Substitutions in a minibinder against a fungal 3-oxoacyl-CoA synthase

The surface covered by the binder lay along a helix near the C-terminus of the target, where a hydrophobic stretch was flanked by charged side chains, and extended to a loop carrying glycines and acidic residues. The target was a very-long-chain 3-oxoacyl-CoA synthase from an unclassified Pseudogymnoascus, and the binder was a two-helix protein of 67 residues. All structures and effects on binding were computed with a model, not measured.

Target sequence: MIQRLTAAIAATSPMVLMLSQSAFFITLWLSLRRHVSIHGPIPGARTLTTINSWFYALVSLGLFLITISPSHDLLARRLYHASKFYEYVDILNVLASGGEIDLHFGVHHLTTMYLTYARVLHHSEGWRIFAALNTAHHVLMYAFFGGATWVRPALPWTGAVQLLVGIATDFWVGKGKIGRGEEVWPNFVGGGILMTYFVLFLRDLELRRRERQEKKKRPEYLKRCRGALISHRKSVADYERRR

Starting binder: SPTERELKAMIAEVKRQVAAIRRILERWFKEGTGTSDEIQATINRLEAKYIELNALEDQLDEMDAQR

This is the structural model for those sequences.
């Protein structure tokens, strides 16, 4: 049985394997979400999230160092690609803790291994600059998730810079490929996915801005209502005086 | 203690209640109707709902910081 399963996996198209793993993870996601909705958060999930966040901050530092090193290119590409599957643990930890998965977080974690398949594992021209910025951003981000809250002001900037540089890299590499008559579809896939992440990032910023503005307006609105009441009382008193 | 989903649902409900209270006040001021006592009581109700809403939103922010 195990030997036949191994042979079947080896004979299966890589894209069929990628779609199959996505379907498996979505099933696991929905099952865990249902379990938590019925039985409540899994005990110890917050502690595991903290431990995993610091662990993956250290892993991300290691990935950063191997992505900026000129040595062992294929190993570096394989490890970086593999790390995107490990990041599924982020989704599972949020669900186990009773949290919700927002649109950006869910889309990113479901699609990022497709990005690295197309632009890191295969068609890898220019892969290192985005990977280095992404892993550096992850060091800060997972340190923040682990409790280093003082890094929070940097995260929108490091997040935006990595995405913009990645999009620019795909345009630059794609332009060079057109000049050489090479296939450009991986650069459209990579650029498209990164542009989607950037649009979702801007959506998140706008939603947070609207919430802050709405909250700021609450005391002003109460003040206006109290002023209108004073004017109402004055008008009633004036009317009664003239009767 | 509520889950994040439950907390977001509570916030959405309080926001609907705030919107309803604001519509009542705006109608009364536009039409010049409502007694001074009714208007004052409704303003006090709105303030209490904003306090509740701020507290729920602070609780949600605390959850995000711990995650």
């Amino acid at each position: 049985m195990i030997q036949r399963l191994t042979a079947a996996i080896a004979a299966t198209s890589p894209m069929v394997l990628m779609l199959s793993q996505s379907a498996f993870f979505i099933t696991l996601w929905l099952s865990l979400r249902r379990h938590v909705s019925i039985h409540g958060p899994i005990p110890g999930a917050r502690t595991l999230t903290t431990i995993n966040s610091w662990f993956y901050a250290l892993v991300s530092l290691g990935l950063f160092l191997i992505t900026i090193s000129p040595s062992h290119d294929l190993l570096a590409r394989r490890l970086y690609h593999a790390s995107k599957f490990y990041e599924y643990v982020d989704i599972l930890n949020v669900l186990a803790s009773g949290g919700e998965i927002d649109l950006h977080f869910g889309v990113h974690h479901l699609t990022t291994m497709y990005l690295t398949y197309a632009r890191v594992l295969h068609h890898s021209e220019g892969w290192r600059i985005f990977a280095a910025l992404n892993t550096a951003h992850h060091v800060l981000m997972y340190a923040f998730f682990g409790g280093a809250t003082w890094v929070r002001p940097a995260l929108p900037w490091t997040g935006a810079v990595q995405l913009l540089v990645g999009i620019a890299t795909d345009f630059w590499v794609g332009k060079g490929k057109i000049g050489r008559g090479e296939e450009v579809w991986p650069n459209f896939v990579g650029g498209g996915i990164l542009m989607t992440y950037f649009v979702l990032f801007l959506r998140d910023l706008e939603l947070r801005r609207r919430e802050r503005q709405e909250k700021k307006k609450r005391p002003e609105y109460l003040k206006r209502c109290r002023g209108a009441l004073i004017s109402h009382r004055k008008s009633v008193a004036d009317y009664e005086r003239r009767r | 203690s509520p889950t994040e989903r439950e907390l977001k649902a509570m916030i959405a409900e309080v926001k609907r209640q705030v919107a309803a209270i604001r519509r009542i006040l705006e109608r009364w001021f536009k039409e010049g109707t409502g007694t001074s006592d009714e208007i004052q009581a409704t303003i006090n109700r709105l303030e209490a709902k904003y306090i509740e809403l701020n507290a729920l939103e602070d609780q949600l922010d605390e959850m995000d910081a711990q995650r």

The first step combined L53Q and R67V, and predicted binding was about the same as for the starting design, which remained the current lead. Gln53 rested against target Arg218 as the leucine had, suggesting that this contact tolerated a polar side chain. At the binder's C-terminus, Arg67 had lain against target Val94, whereas the valine only grazed target Phe145.

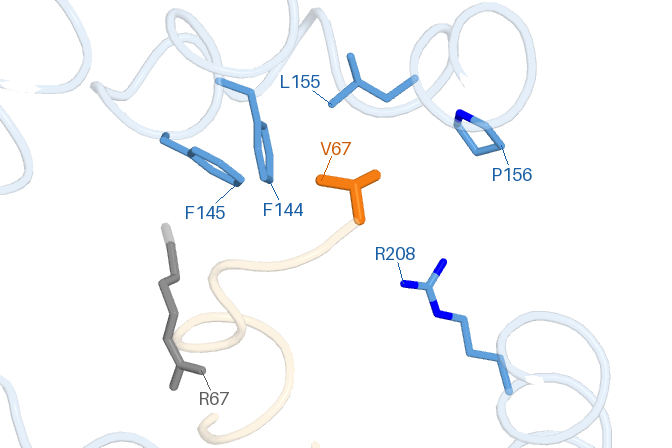
R67V near target Phe145, Leu155 and Arg208, with the old side chain in gray, the new one in orange and target residues in blue. In every panel, a dashed line is a polar contact in that particular model; the discussion ignores those that don't recur across predictions.

R5A, A65N and R67Y came next, and together they were predicted to improve binding. Ala5 gave up the arginine's salt bridge with target Glu100, but also removed a positive charge from beside target Arg33. Tyr67 settled against target His137 and Leu155 instead of Val94, while position 65 had no stable contact before or after. Less repulsion or the new aromatic packing may have helped, though neither was tested alone. This variant became the current lead.

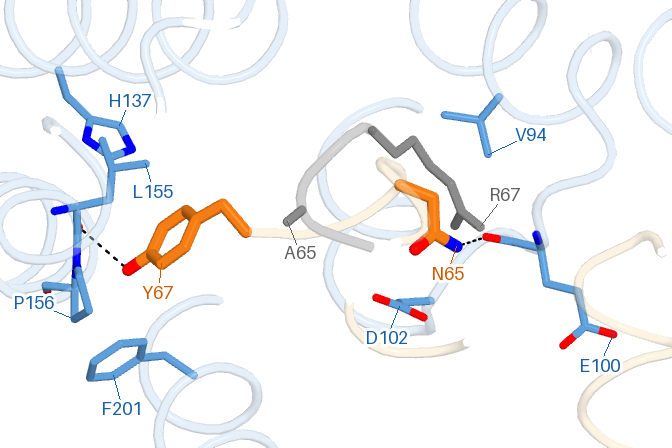
R67Y and A65N, shown with target residues including Val94, His137 and Leu155.

With S1D, the predicted effect was neutral. The serine had no lasting contact, and the aspartate merely brushed target Pro41, so the substitution was not kept.

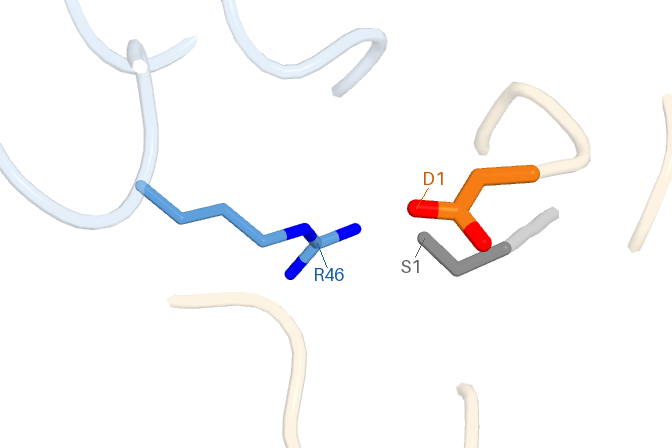
S1D shown with target Arg46.

G32Y, in the loop between the binder's helices, also left predicted binding essentially unchanged. The ring made only marginal contact with target His232, as the glycine had. Far away, binder Asp64 formed salt bridges with target Arg152 and Arg208 while approaching the like-charged Asp102, with no net benefit. Gly32 stayed.

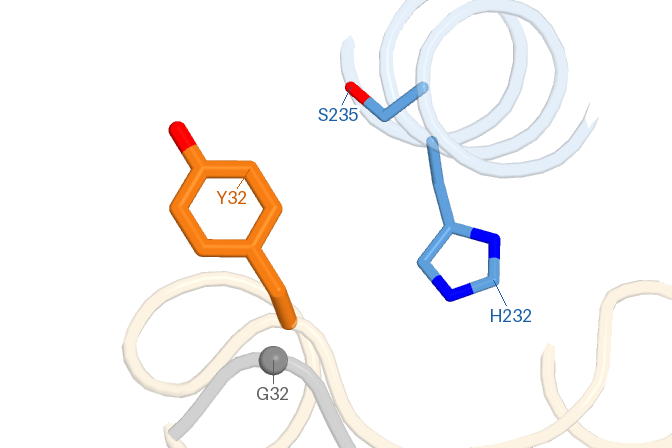
G32Y beside target His232 and Ser235.

The D64A variant performed on a par with the current lead in silico. Asp64 had no steady partner in the lead, and the alanine scarcely reached target Arg46. The acid appeared dispensable, but alanine offered nothing in its place and was not adopted.

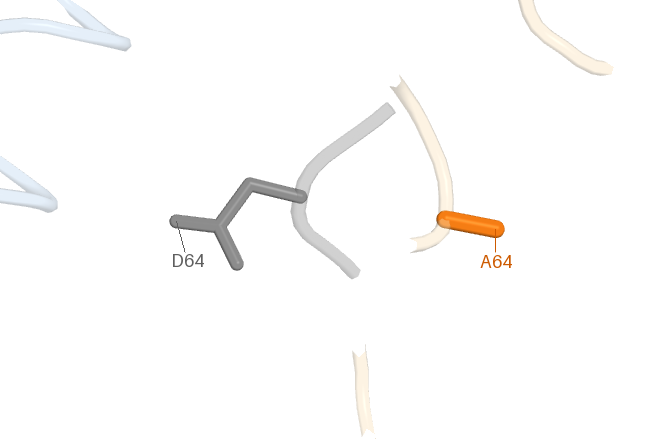
D64A, with no target residue near enough to be drawn.

The following step joined R22N, F29I and E57R, and the variant was predicted to bind far worse. Asn22 retained contact with target Tyr221 and added a hydrogen bond to it. Phe29 had spread across target Cys225, Ala228 and Leu229, whereas the smaller isoleucine only skimmed Ala228. Arg57 exchanged the glutamate's salt bridge with target Arg218 for bridges with Glu211 and Glu214. The binder also shifted, and its Thr3 and Glu4 lost their hold on target Gly98. Lost aromatic packing and the charge reversal were both plausible causes, but could not be separated. All three substitutions were discarded.

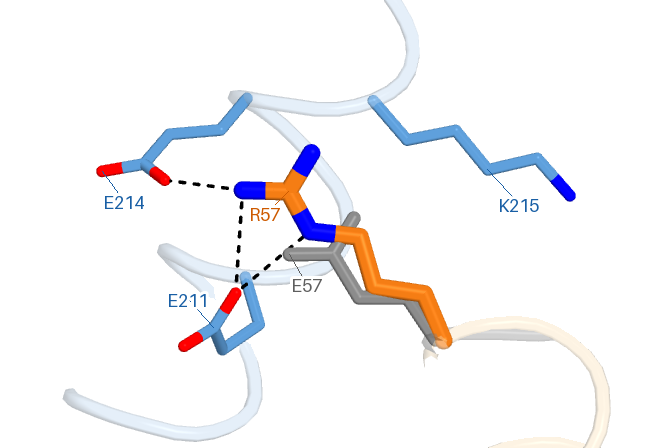
E57R with target Glu211, Glu214 and Lys215.

I39L made little difference to predicted binding and was not retained. Ile39 had touched both Leu229 and His232 of the target, while leucine reached only Leu229. Binder Gly34 lost its backbone hydrogen bond to His232, and binder Gln40 gained a hydrogen bond to target Arg233, perhaps in compensation.

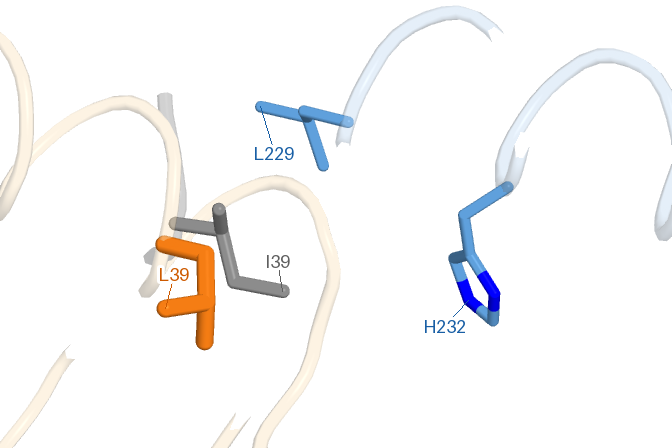
I39L against target Leu229 and His232.

For L25F, predicted binding was neither stronger nor weaker. Leucine had lightly touched target Tyr221 and Cys225, and the phenylalanine sat more firmly on Cys225. However, binder Glu26 no longer packed against Tyr221, nor binder Phe29 against target Leu229. The added bulk seemed to trade one contact for others, and Leu25 remained.

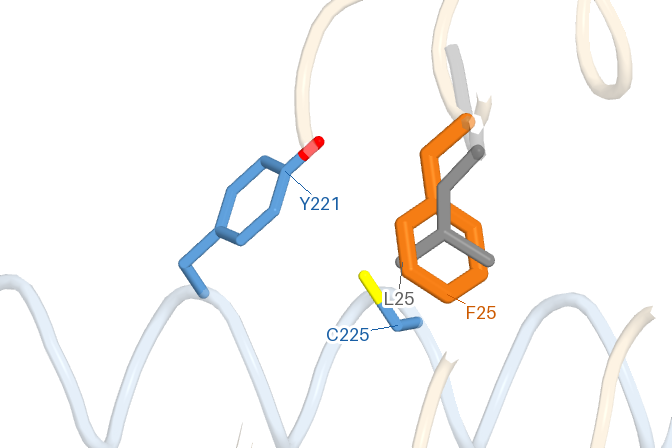
L25F near target Tyr221 and Cys225.

Q40E likewise had no clear predicted effect. Glutamate preserved the contact with target Leu229 and added a salt bridge to target Arg233, although binder Gly34 again lost its hydrogen bond. Exposed ion pairs often gain little, because both partners must shed water, and that may have applied here. The lead kept Gln40.

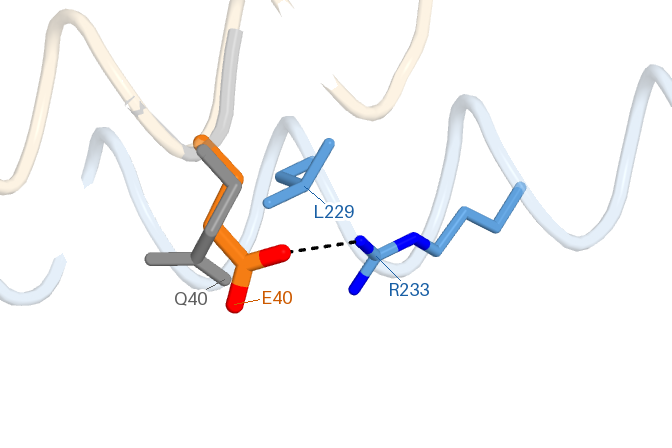
Q40E with target Leu229 and Arg233.

M63Y, late in the second helix, outperformed the current lead in silico. Methionine had only brushed target Gly98. Tyrosine lay against both Gly98 and Gly99 and formed a hydrogen bond with target Arg46. Glycines leave the backbone exposed, which probably suited a flat ring with a polar tip. Tyr63 was carried forward.

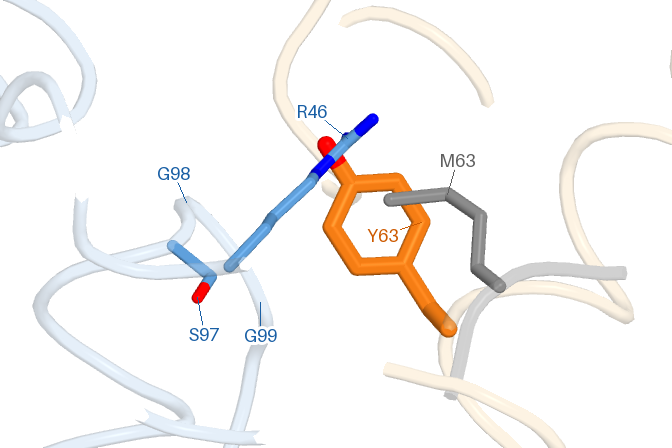
M63Y beside target Arg46, Ser97, Gly98 and Gly99.

At the neighboring position, the predicted effect of D64R was positive. In the current lead, Asp64 only grazed target Phe145 and Arg208, whereas the longer arginine formed a salt bridge with target Glu211. Since alanine had been neutral here in an earlier lead, the gain probably came from the new pairing more than from removal of the acid. The substitution joined the lead.

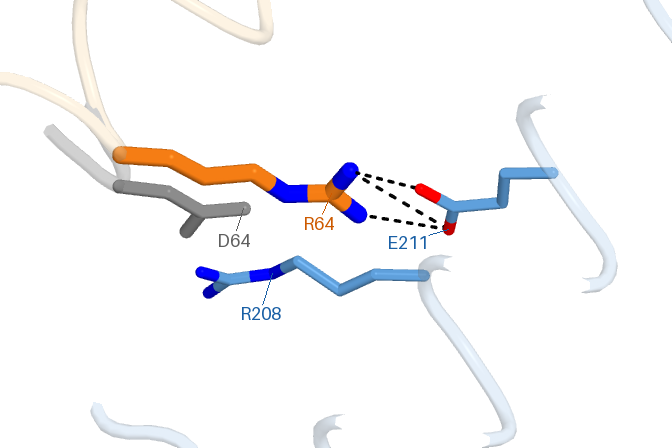
D64R with target Arg208 and Glu211.

E4K, early in the first helix, was predicted to impair binding severely. Despite lying near the like-charged target Glu100, Glu4 had hydrogen-bonded to that residue's backbone, packed against target Gly99 and Glu100, and made a backbone-to-backbone hydrogen bond with target Gly98. Lysine gained a salt bridge with Glu100 but lost the hydrogen bonds and the Gly99 contact. Binder Lys8 also lost its bridge to Glu100, and binder Thr3 came away from target Pro41 and Gly98. The fit to the loop's backbone apparently mattered more than matching its charge, and Glu4 stayed.

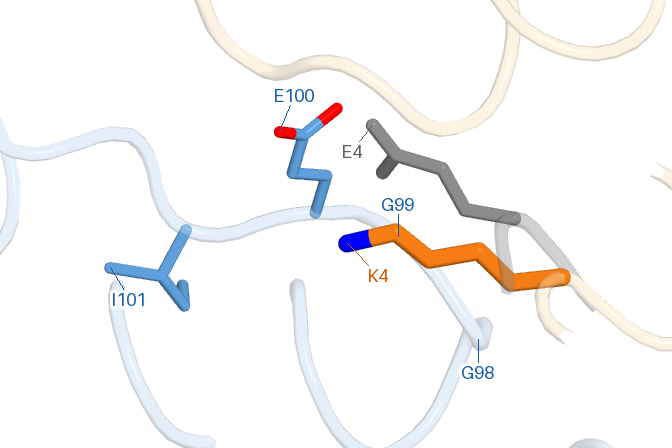
E4K at the target loop from Gly98 to Ile101.

A variant with S36H, L46V and E62K was predicted to bind about as well as the current lead. His36 added target Leu229 to the serine's contact with target Arg233. Binder Val46 still met target Tyr221 and Leu222, and position 62 remained barely in reach of target Arg46. With the contacts so similar, the tie was unsurprising, and none of the three was kept.

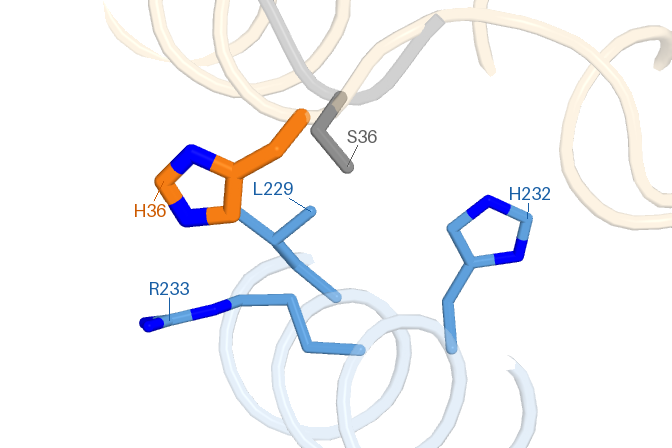
S36H near target Leu229, His232 and Arg233.

Pairing E47D with D58E produced no appreciable change in predicted binding. The shorter Asp47 still lay against target Leu222 and paired with target Arg226. Glu58 lost the aspartate's salt bridge to target Lys215, which suggested that this bridge contributed little. The lead was unchanged.

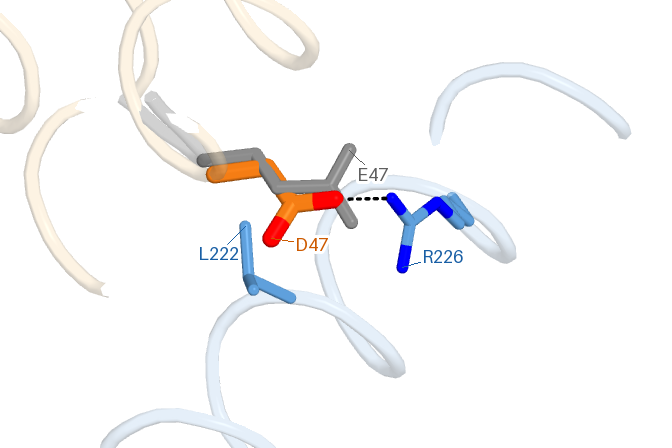
E47D with target Leu222 and Arg226.

With D61E and Y67R together, predicted binding was stronger. Asp61 had hardly touched target Lys215, while the longer glutamate reached salt bridges with target Arg152 and Arg208. Tyr67, which in this lead rested on target Val94, reverted to the original arginine. Arg67 now packed against target Val94 and Phe105, hydrogen-bonded to the backbone of Glu100 and paired with Asp102. The starting Arg67 had contacted only Val94, so its richer contacts probably depended on the substitutions around it. Both changes were kept, although their contributions could not be told apart.

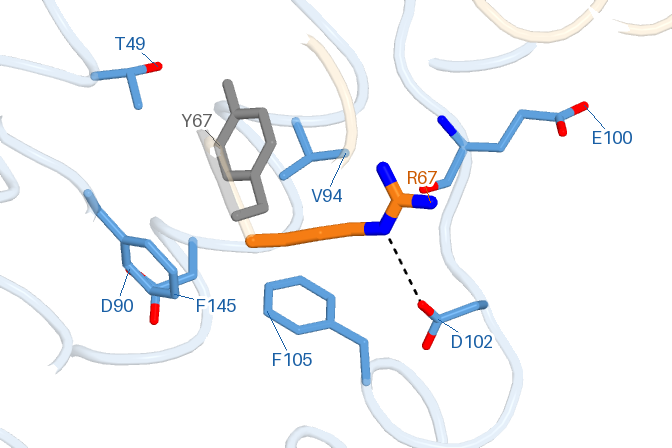
Y67R among target residues including Val94, Glu100, Asp102 and Phe105.

This variant was the best overall. It carried R5A, D61E, M63Y, D64R and A65N, had a confidently modelled interface, and was predicted to bind far better than the starting design.

Final binder: SPTEAELKAMIAEVKRQVAAIRRILERWFKEGTGTSDEIQATINRLEAKYIELNALEDQLEEYRNQR

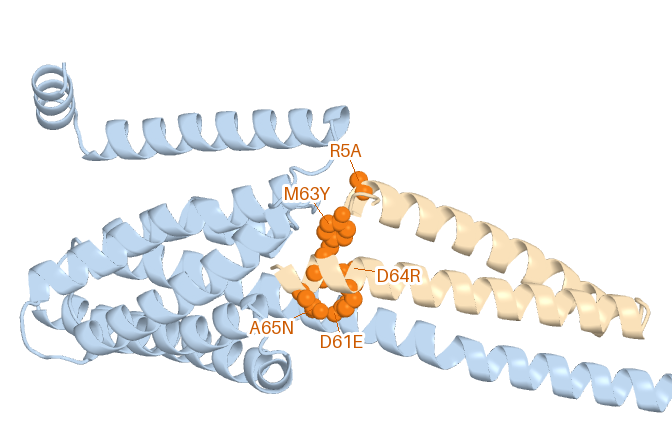
The final complex, with the target in pale blue, the binder in pale orange and side chains that differ from the start as orange spheres.

Taken together, the predictions favored a binder that held both the target's long helix and its glycine-bearing loop. Along the helix, binder Phe29, Ile39, Ile43, Leu46 and Tyr50 supplied hydrophobic and aromatic packing from target Arg218 to His232, while the acids at binder positions 47 and 57 met target Arg226 and Arg218. At the loop, the favored arrangement was Glu4 hydrogen-bonded to the backbone, Lys8 paired with target Glu100, and a tyrosine at position 63 covering the glycines. Near the binder's C-terminus, the predictions favored long charged side chains: Glu61 toward target Arg152 and Arg208, Arg64 toward Glu211, and Arg67 toward Asp102, with only Arg64 tested alone. Extra bulk or charge around the turn between the binder's helices brought no predicted gain. The changes to avoid were a lysine at position 4 and the combination that shrank Phe29, replaced Arg22 and reversed the charge of Glu57, both of which loosened the binder's modelled grip on the target loop.